# Designing a minibinder for a Nitrosotalea Fido domain-containing protein

The target is a Fido domain-containing protein from Nitrosotalea.

Target sequence: MPINHTMYKKVEAMQIRYLEKSLVIELNKKIIVEWNERHPELPEYISESGSGLDEVLSIVEKTGNDEVDHKDKIIVKAAHLLGGIPWAQSFSGANKRTAILSTTIFLRRNGLSIKFPPEEQRELRQLLFKIQEERGGLQTEIIDRLILYIRKNTKPL

Starting binder sequence: LKYKKKTPKEIKEEVKKLTKKYIKEVKDILKKAKDLIKKGKFDADGQQKIINKFEIVTFIFEKKVYNASNNVNDDYEEILERLER

Here is the predicted structure of the unmutated complex.
């Protein structure tokens, strides 16, 4: 099968832009610094390790690739990022906040905008708290619910 | 705890404060880029580090301005912070 110049450019244009580990770590630091400025009575410590973050980012790259639609690939990957960071407890603090903001940036890098409507924030909190408590592997059931949440609340930029 | 929506004057003042902070953060990022250029480290990797910093601060600024302008407090971040306790 001949590979032509147009087919190659189309594949290149559909490349998924992933977050660097260093960007996620820097985001966590910024979130904690701003939290400590607002709440000096409840300081959180900044972890530099990003423990388990390599595994989370590897899962994000490997998941969702079988989806037919490009947007669906991004949404499945976004759900694994959103759930993976609190599941892994990658940081000493602000794991849920880091997951939310990292996922938002990931979606934006891939042409998608997510919103967090106040009436649906309780559901998101419950899912992130549950996945944080899970022992063993990343729970497919919770990830599937995160996929639905993201699909419902995400639109093109 | 907020009991009522911010007035237009209060929103304008909050956005002004957010804008001043954002300008300062952008200036600091530009100083870091200048330093990388001086050190001969403004290659592709150095450029990407600067782009990432700008992306983070711009996104946070946009979110905070949107919330202030629409009388949306930062509830989901504060709610998540309380629940993590």
């Amino acid at each position: 099968m001949p590979i032509n110049h147009t087919m190659y450019k189309k594949v290149e244009a559909m490349q998924i832009r992933y977050l660097e580990k260093s960007l996620v770590i820097e985001l966590n630091k910024k979130i904690i610094v701003e939290w400590n400025e607002r709440h000096p009575e409840l300081p959180e410590y900044i972890s530099e390790s990003g423990s388990g973050l390599d595994e989370v980012l590897s899962i994000v790259e490997k998941t969702g690739n079988d989806e037919v639609d490009h947007k669906d690939k991004i949404i499945v990957k976004a759900a694994h990022l959103l759930g993976g960071i609190p599941w892994a407890q990658s940081f000493s603090g602000a794991n849920k906040r880091t997951a939310i903001l990292s996922t938002t940036i990931f979606l934006r890098r891939n042409g998608l905008s997510i919103k967090f409507p106040p009436e649906e924030q309780r559901e998101l909190r419950q899912l992130l708290f549950k996945i944080q408590e899970e022992r063993g592997g990343l729970q497919t059931e919770i990830i599937d619910r995160l996929i639905l949440y993201i699909r419902k609340n995400t639109k093109p930029l | 705890l907020k009991y009522k929506k911010k007035t237009p004057k209060e929103i304008k003042e909050e956005v002004k404060k957010l804008t001043k902070k954002y300008i300062k953060e952008v200036k600091d990022i530009l100083k870091k880029a200048k330093d990388l250029i001086k050190k001969g480290k403004f290659d592709a990797d150095g450029q990407q580090k600067i782009i990432n910093k700008f992306e983070i601060v711009t996104f946070i600024f946009e979110k905070k301005v949107y919330n202030a302008s629409n009388n949306v407090n930062d509830d989901y971040e504060e709610i998540l912070e309380r629940l993590e306790r």

All structures and binding effects described here, however plausible, are computed predictions, not measurements.

## Trial 1: K64I/D75E

Against the starting design, K64I/D75E is strongly favored by the calculation. In binder helix 2, Lys64 forms a salt bridge with target Glu34, which Ile64 only grazes. In helix 3, Asp75 lies at the fringe of target Gln121, whereas Glu75 packs against target Trp35, Arg38 and His39, pairing with the arginine and hydrogen-bonding to the histidine.

The binder also shifts: its Ile60 gains contact with target Leu27 and its Lys63 with target Leu101, while its Tyr76 and Leu83 lose their packing. The benefit may come from this new seating as a whole, and neither mutation can be credited alone. The variant becomes the incumbent, the best design so far.

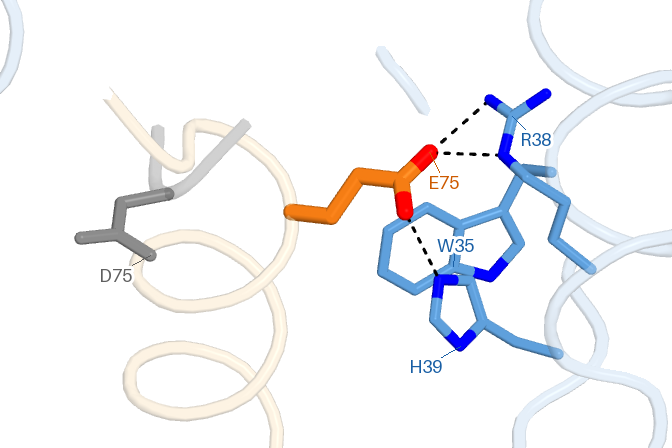
D75E near target Trp35, Arg38 and His39, with the old binder laid onto the new pose; the old side chain is gray, the new one orange and the target residues blue. These views use one predicted model apiece and draw its polar contacts as dashes; the text counts only contacts that most of the models share.

## Trial 2: K21A/E78S

The calculation strongly disfavors K21A/E78S. In the incumbent, Lys21 of helix 1 pairs with target Glu34, while Glu78 of helix 3 packs against target Trp35 and Arg97 and forms a salt bridge with the latter. The variant has no reliable pose, so its contacts cannot be read. Losing charged partners on separate helices is a plausible cause.

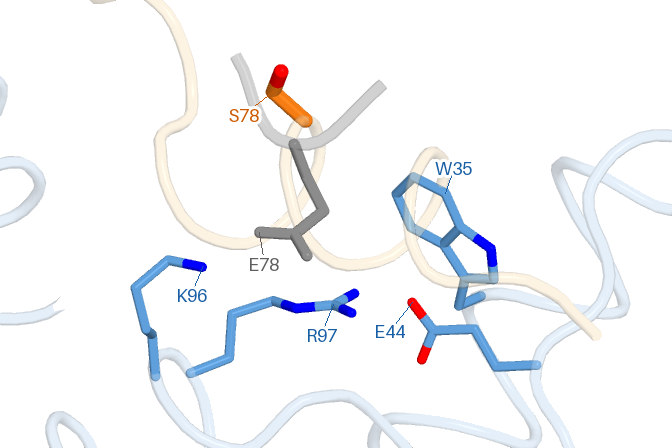
E78S near target Trp35, Glu44, Lys96 and Arg97, with the variant laid onto the incumbent's pose.

## Trial 3: K21L/E62D

K21L/E62D is computed to be highly unfavorable. Binder Leu21 packs against target Glu34 but cannot pair with its charge as lysine does. In helix 2, Glu62 forms a salt bridge with target Arg108, whereas the shorter Asp62 makes no lasting contact. The binder adopts a different pose, suggesting that one or both ion pairs help position it.

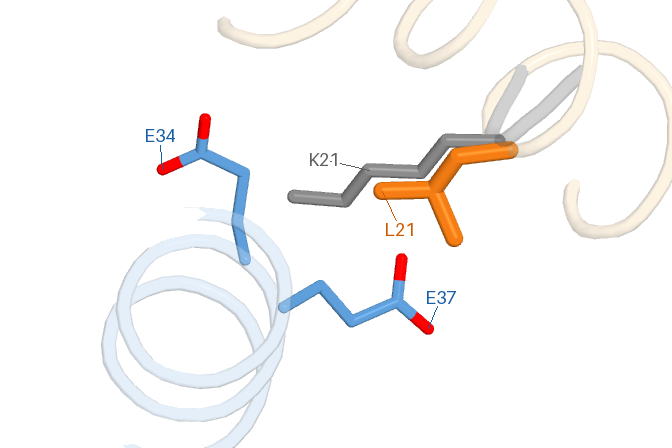
K21L near target Glu34 and Glu37, with the old binder laid onto the new pose.

## Trial 4: E55D/E75A

The pair E55D/E75A is heavily disfavored by the calculation. In helix 2, Asp55 preserves the packing on target Ile105 and the salt bridge to target Arg109. Binder Ala75 still touches target His39 but loses the hydrogen bond to it, along with the contacts to target Trp35 and Arg38. The missing carboxylate at position 75 is the likelier cause, although binder Glu62 and Asn67 also lose their links to target Arg108 and Gln121.

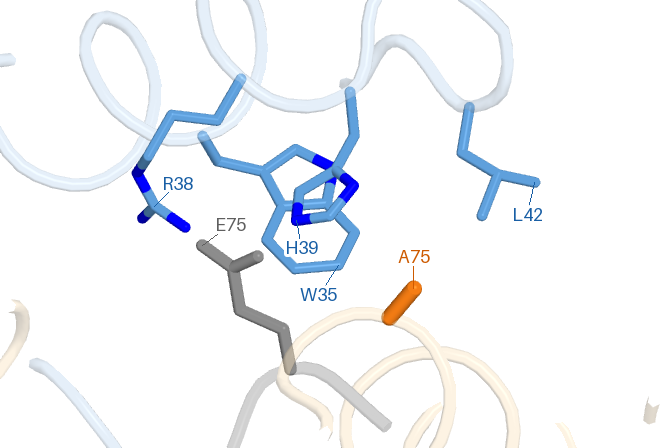
E75A near target Trp35, Arg38, His39 and Leu42.

## Trial 5: E25L/E78A

For E25L/E78A, the computed effect is very unfavorable. Glu25 in binder helix 1 pairs with target Lys30, and binder Glu78 with target Arg97. Each also lies near a target acid, Glu34 and Glu44 respectively, so neutral replacements might seem to relieve repulsion. No dependable pose emerges, however, suggesting that the lost attractions outweigh any relief.

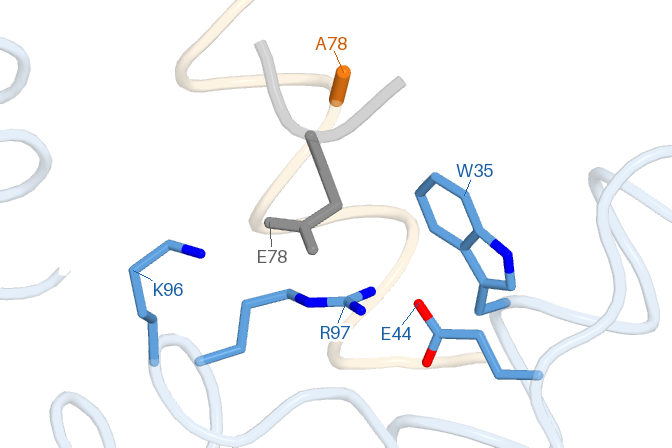
E78A near target Trp35, Glu44, Lys96 and Arg97, with the variant laid onto the incumbent's pose.

## Trial 6: V57A/I64V

V57A/I64V is strongly disfavored by the calculation. Binder Val57 and Ile64, both in helix 2, only brush target Lys30 and Glu34, and their smaller replacements make no persistent contact. Farther along the binder, Asn67, Asn70 and Asp74 lose their respective contacts with target Gln121, Pro118 and Arg125. The slight contacts at the mutated sites do not explain so large a penalty; the side chains may instead support the binder's shape.

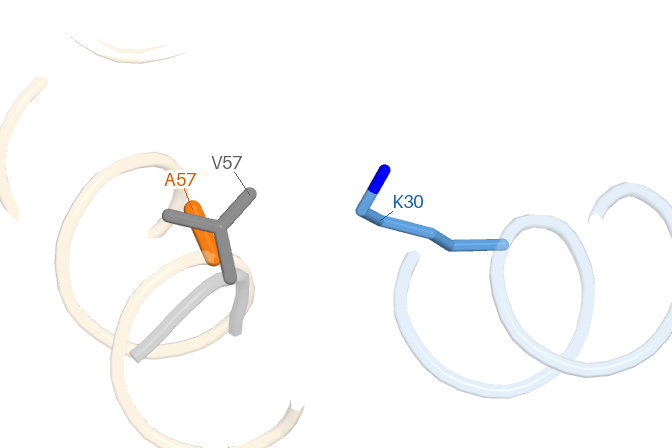
V57A near target Lys30.

## Trial 7: E55I/E77H

With E55I/E77H, the change is computed to be highly unfavorable. In the incumbent, Glu55 pairs with target Arg109, while Glu77 in helix 3 pairs with target Arg122 and packs on target Arg125. Neither isoleucine nor histidine offers a negative charge to these arginines. That may be why the variant finds no trustworthy pose, though the two effects cannot be separated.

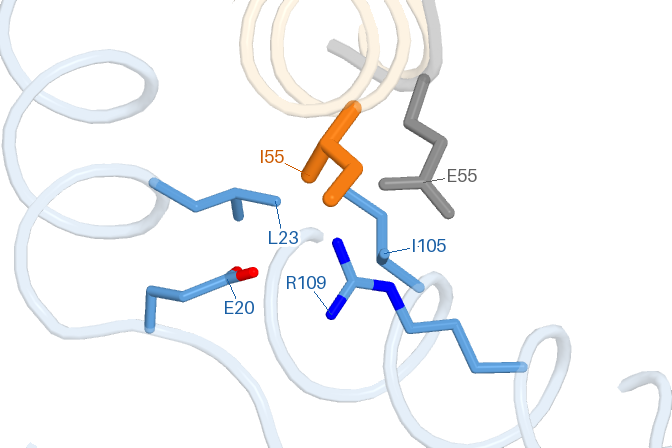
E55I near target Glu20, Leu23, Ile105 and Arg109, with the variant laid onto the incumbent's pose.

## Trial 8: N52H/I79L

The calculation disfavors N52H/I79L by a wide margin. Asn52 in helix 2 packs on target Leu23 and hydrogen-bonds to target Arg109. His52 keeps the leucine contact but turns to target Glu20 and Ser22, hydrogen-bonding to the serine. In helix 3, Ile79 rests against target Trp35 and Leu42, whereas Leu79 meets target Ile100, Phe116, Gln121, Leu124 and Arg125. The binder has shifted, and its new contacts apparently do not compensate for those it abandons.

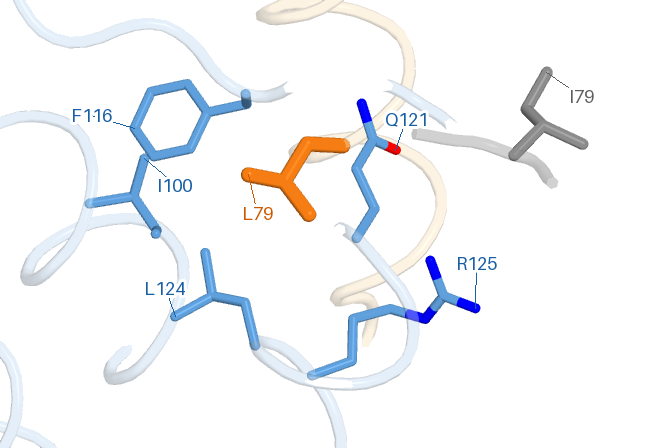
I79L near target Ile100, Phe116, Gln121, Leu124 and Arg125, with the old binder laid onto the new pose.

## Trial 9: F59R/E75D

F59R/E75D is computed to be very unfavorable. Phe59 in binder helix 2 packs against target Thr104, Ile105 and Arg108. An arginine here would bring positive charge to a partly nonpolar patch that already holds an arginine. Binder Asp75, meanwhile, shortens the acid facing target Arg38 but keeps its charge. No reliable pose is found, and chemistry makes Arg59 the stronger suspect.

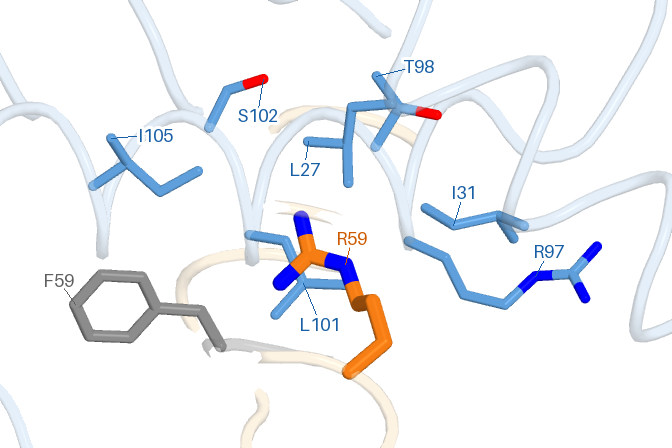
F59R near target Leu27, Ile31, Leu101 and Ile105, with the variant laid onto the incumbent's pose.

## Trial 10: N52V/E55M

The combination N52V/E55M is sharply disfavored by the calculation. Binder Asn52 and Glu55 both engage target Arg109, through a hydrogen bond and a salt bridge respectively. Valine and methionine might suit the neighboring target Leu23 and Ile105, but neither replaces those polar interactions. The variant lacks a credible pose, consistent with the arginine needing polar partners.

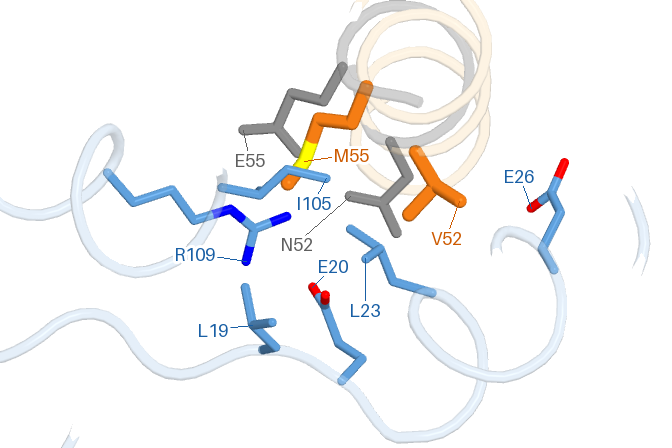
N52V/E55M near target Leu23, Glu26, Ile105 and Arg109, with the variant laid onto the incumbent's pose.

## Trial 11: D74E/E75D

D74E/E75D is computed to be favorable. In helix 3, Asp74 forms a salt bridge with target Arg125, whereas Glu74 only skims target Arg97 and Arg125. Binder Asp75 retains the salt bridge to target Arg38, the hydrogen bond to His39 and the packing on Trp35. Binder Arg82 gains contact with target Trp35, but loses a hydrogen bond to the backbone of target Leu42 and approaches the like-charged Arg97.

These mixed changes do not clearly explain the gain. They do show that either acid can serve at position 75, which adds to the suspicion of Arg59 in trial 9. This variant, still carrying Ile64, becomes the incumbent.

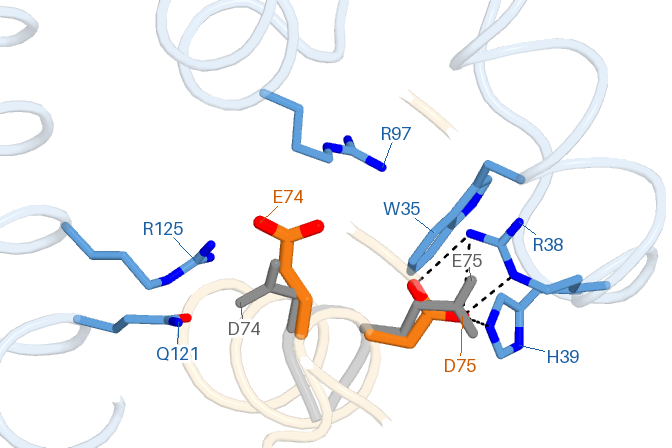
D74E/E75D near target Trp35, Arg38, His39, Arg97, Gln121 and Arg125.

## Trial 12: E77A/E81K

Against the new incumbent, E77A/E81K is strongly disfavored by the calculation. In helix 3, Glu77 pairs with target Arg122, and Glu81 with target Lys96 and Arg125. Neither Ala77 nor Lys81 keeps a stable contact. The binder shifts, and its Tyr66 and Asn67 lose their hold on target Phe116 and Gln121. Removing one negative charge and reversing another probably suits this basic surface poorly.

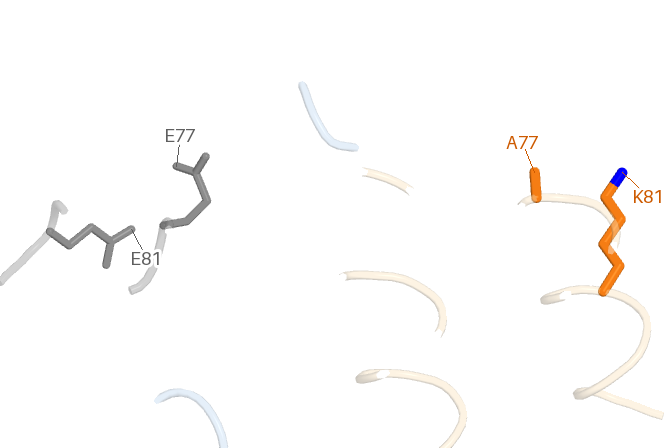
E77A/E81K, with the old binder laid onto the new pose and no target residue close enough to be drawn.

## Trial 13: K32Q/K63H

K32Q/K63H is computed to be roughly neutral. Position 32 in helix 1 has no regular contact with the target as either lysine or glutamine. In helix 2, Lys63 packs on target Ile100 and Leu101, and His63 keeps only Leu101. The salt bridge to target Arg97 passes from binder Glu78 to Asp75, so neighboring acids may be able to cover for each other. The incumbent is retained, without either mutation.

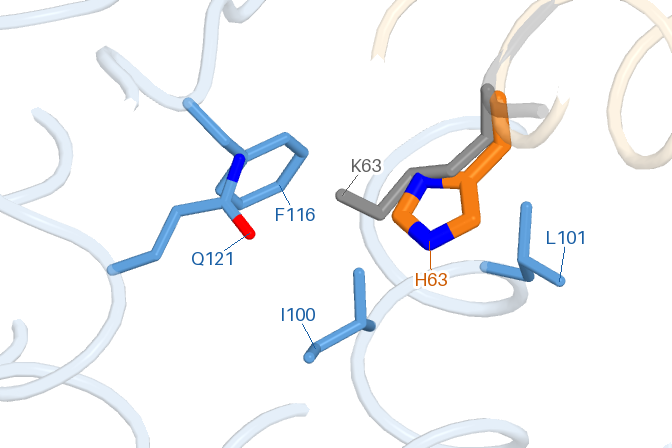
K63H near target Ile100, Leu101, Phe116 and Gln121.

## Trial 14: I60K/R82I

The calculation finds I60K/R82I highly unfavorable. Ile60 in helix 2 packs against target Leu27 and Lys30, where a lysine would place charge beside both a nonpolar side chain and a like charge. Arg82 in helix 3 packs on target Trp35 and pairs with target Glu44, a salt bridge that isoleucine cannot form. Either mismatch could account for the absence of a reliable pose.

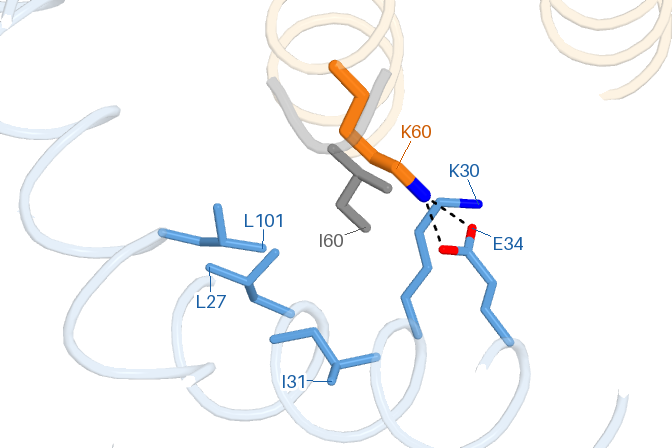
I60K near target Leu27, Lys30, Ile31, Glu34 and Leu101.

## Trial 15: I56M/Y66F

Both mutations in I56M/Y66F are chemically conservative, yet the pair is heavily disfavored by the calculation. In helix 2, Ile56 fits against target Glu26, Leu27 and Lys30, while Tyr66 packs on target Phe116 and hydrogen-bonds to its backbone. Methionine exchanges a branched side chain for a flexible one, and phenylalanine lacks the hydroxyl. With no dependable pose to inspect, either loss remains a possible cause.

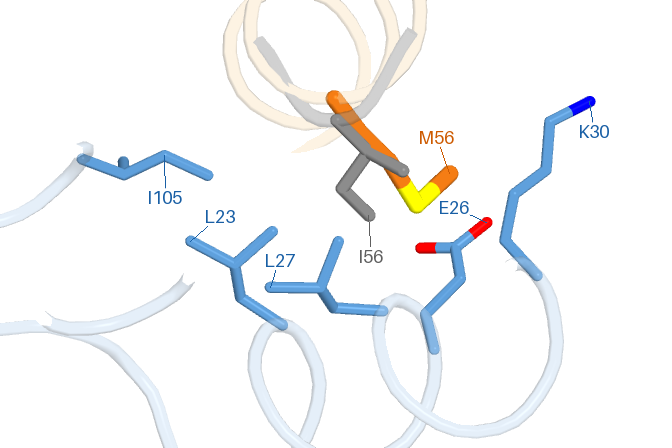
I56M near target Leu23, Glu26, Leu27, Lys30 and Ile105.

## Trial 16: D75L/E78Q

D75L/E78Q is computed to be strongly unfavorable. Binder Leu75 gives up the contacts of Asp75 with target Trp35, Arg38 and His39 and packs on target Glu41 and Leu42 instead. Binder Gln78 stays on target Trp35 but loses the salt bridges to target Arg97 and Arg125. The pose shifts, pulling binder Lys63 and Tyr66 from their partners. Because glutamine is close to glutamate in shape, the lost pairings suggest that charge matters here.

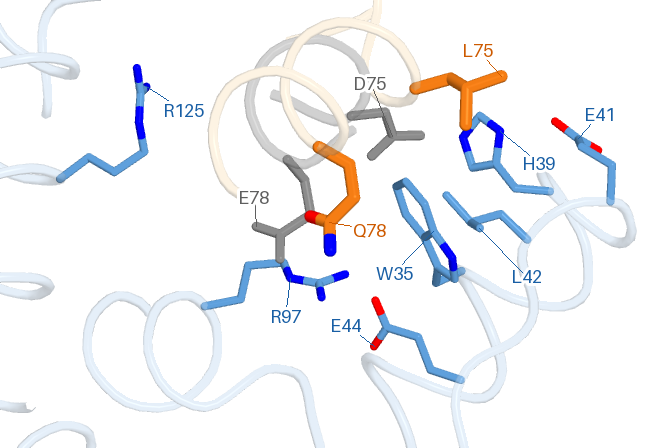
D75L/E78Q near target Trp35, His39, Glu41, Leu42, Arg97 and Arg125.

## Trial 17: K53E/R82L

The calculation strongly disfavors K53E/R82L. In helix 2, Lys53 pairs with target Glu26, whereas Glu53 sets a like charge beside it. Binder Leu82 leaves target Trp35 and Glu44 for Arg125. The binder shifts, and its Lys63 and Tyr66 again lose their packing. Both mutations remove the partner of a target acid, which plausibly explains the penalty.

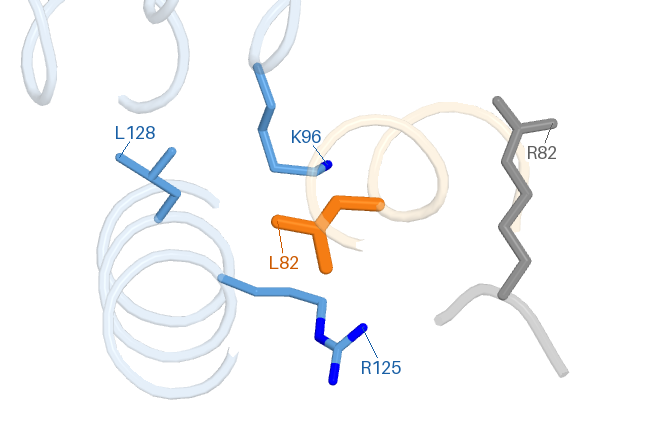
R82L near target Lys96, Arg125 and Leu128, with the old binder laid onto the new pose.

## The best design

The best design comes from trial 11. It has a confidently modelled interface and is strongly favored over the start by the calculation. Its net mutations are K64I and D74E, since position 75 has returned to aspartate. The contacts first seen with Glu75 therefore appear to depend on the binder's seating more than on a longer side chain.

Final binder sequence: LKYKKKTPKEIKEEVKKLTKKYIKEVKDILKKAKDLIKKGKFDADGQQKIINKFEIVTFIFEKIVYNASNNVNEDYEEILERLER

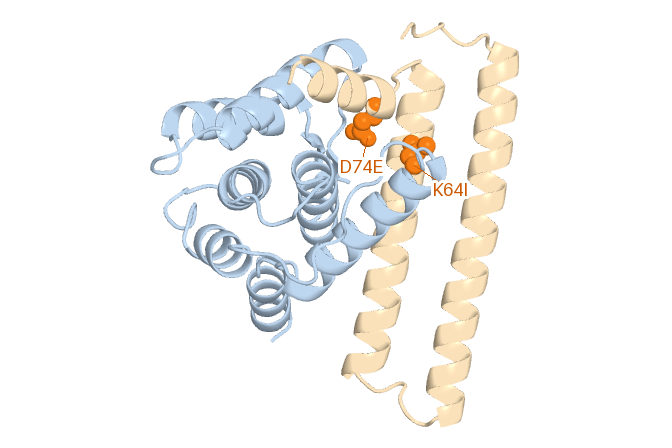
The final complex, with the target in pale blue, the binder in pale orange and the side chains that differ from the start as orange spheres.

## What the target wants from a binder

Because every trial changes two residues, preferences at single positions are inferences. Along binder helix 2, the predictions favor nonpolar packing: Ile56 and Ile60 against target Leu27 and Lys30, Phe59 against target Ile105, and Tyr66 against target Phe116, with its hydroxyl available to the backbone. They also favor keeping Val57 and Ile64, despite their marginal contacts. Binder position 63 tolerates lysine or histidine against target Leu101.

Around this core, the predictions favor complementary charge. Binder helix 3 needs aspartate or glutamate at 75 for target Arg38 and His39, and glutamates at 77, 78 and 81 for target Lys96, Arg97, Arg122 and Arg125. Glu74 accompanies Asp75 in the best design, and Ile79 packs on target Trp35 and Leu42. Elsewhere, binder Asn52 and an acid at 55 serve target Arg109, Glu62 serves target Arg108, and Glu25 serves target Lys30. Binder Lys21, Lys53 and Arg82 meet target Glu34, Glu26 and Glu44, respectively.

The changes to avoid, by these predictions, are neutralizing or reversing those paired charges, placing charge at binder positions 59 or 60, and assuming that a similar side chain will preserve the fit.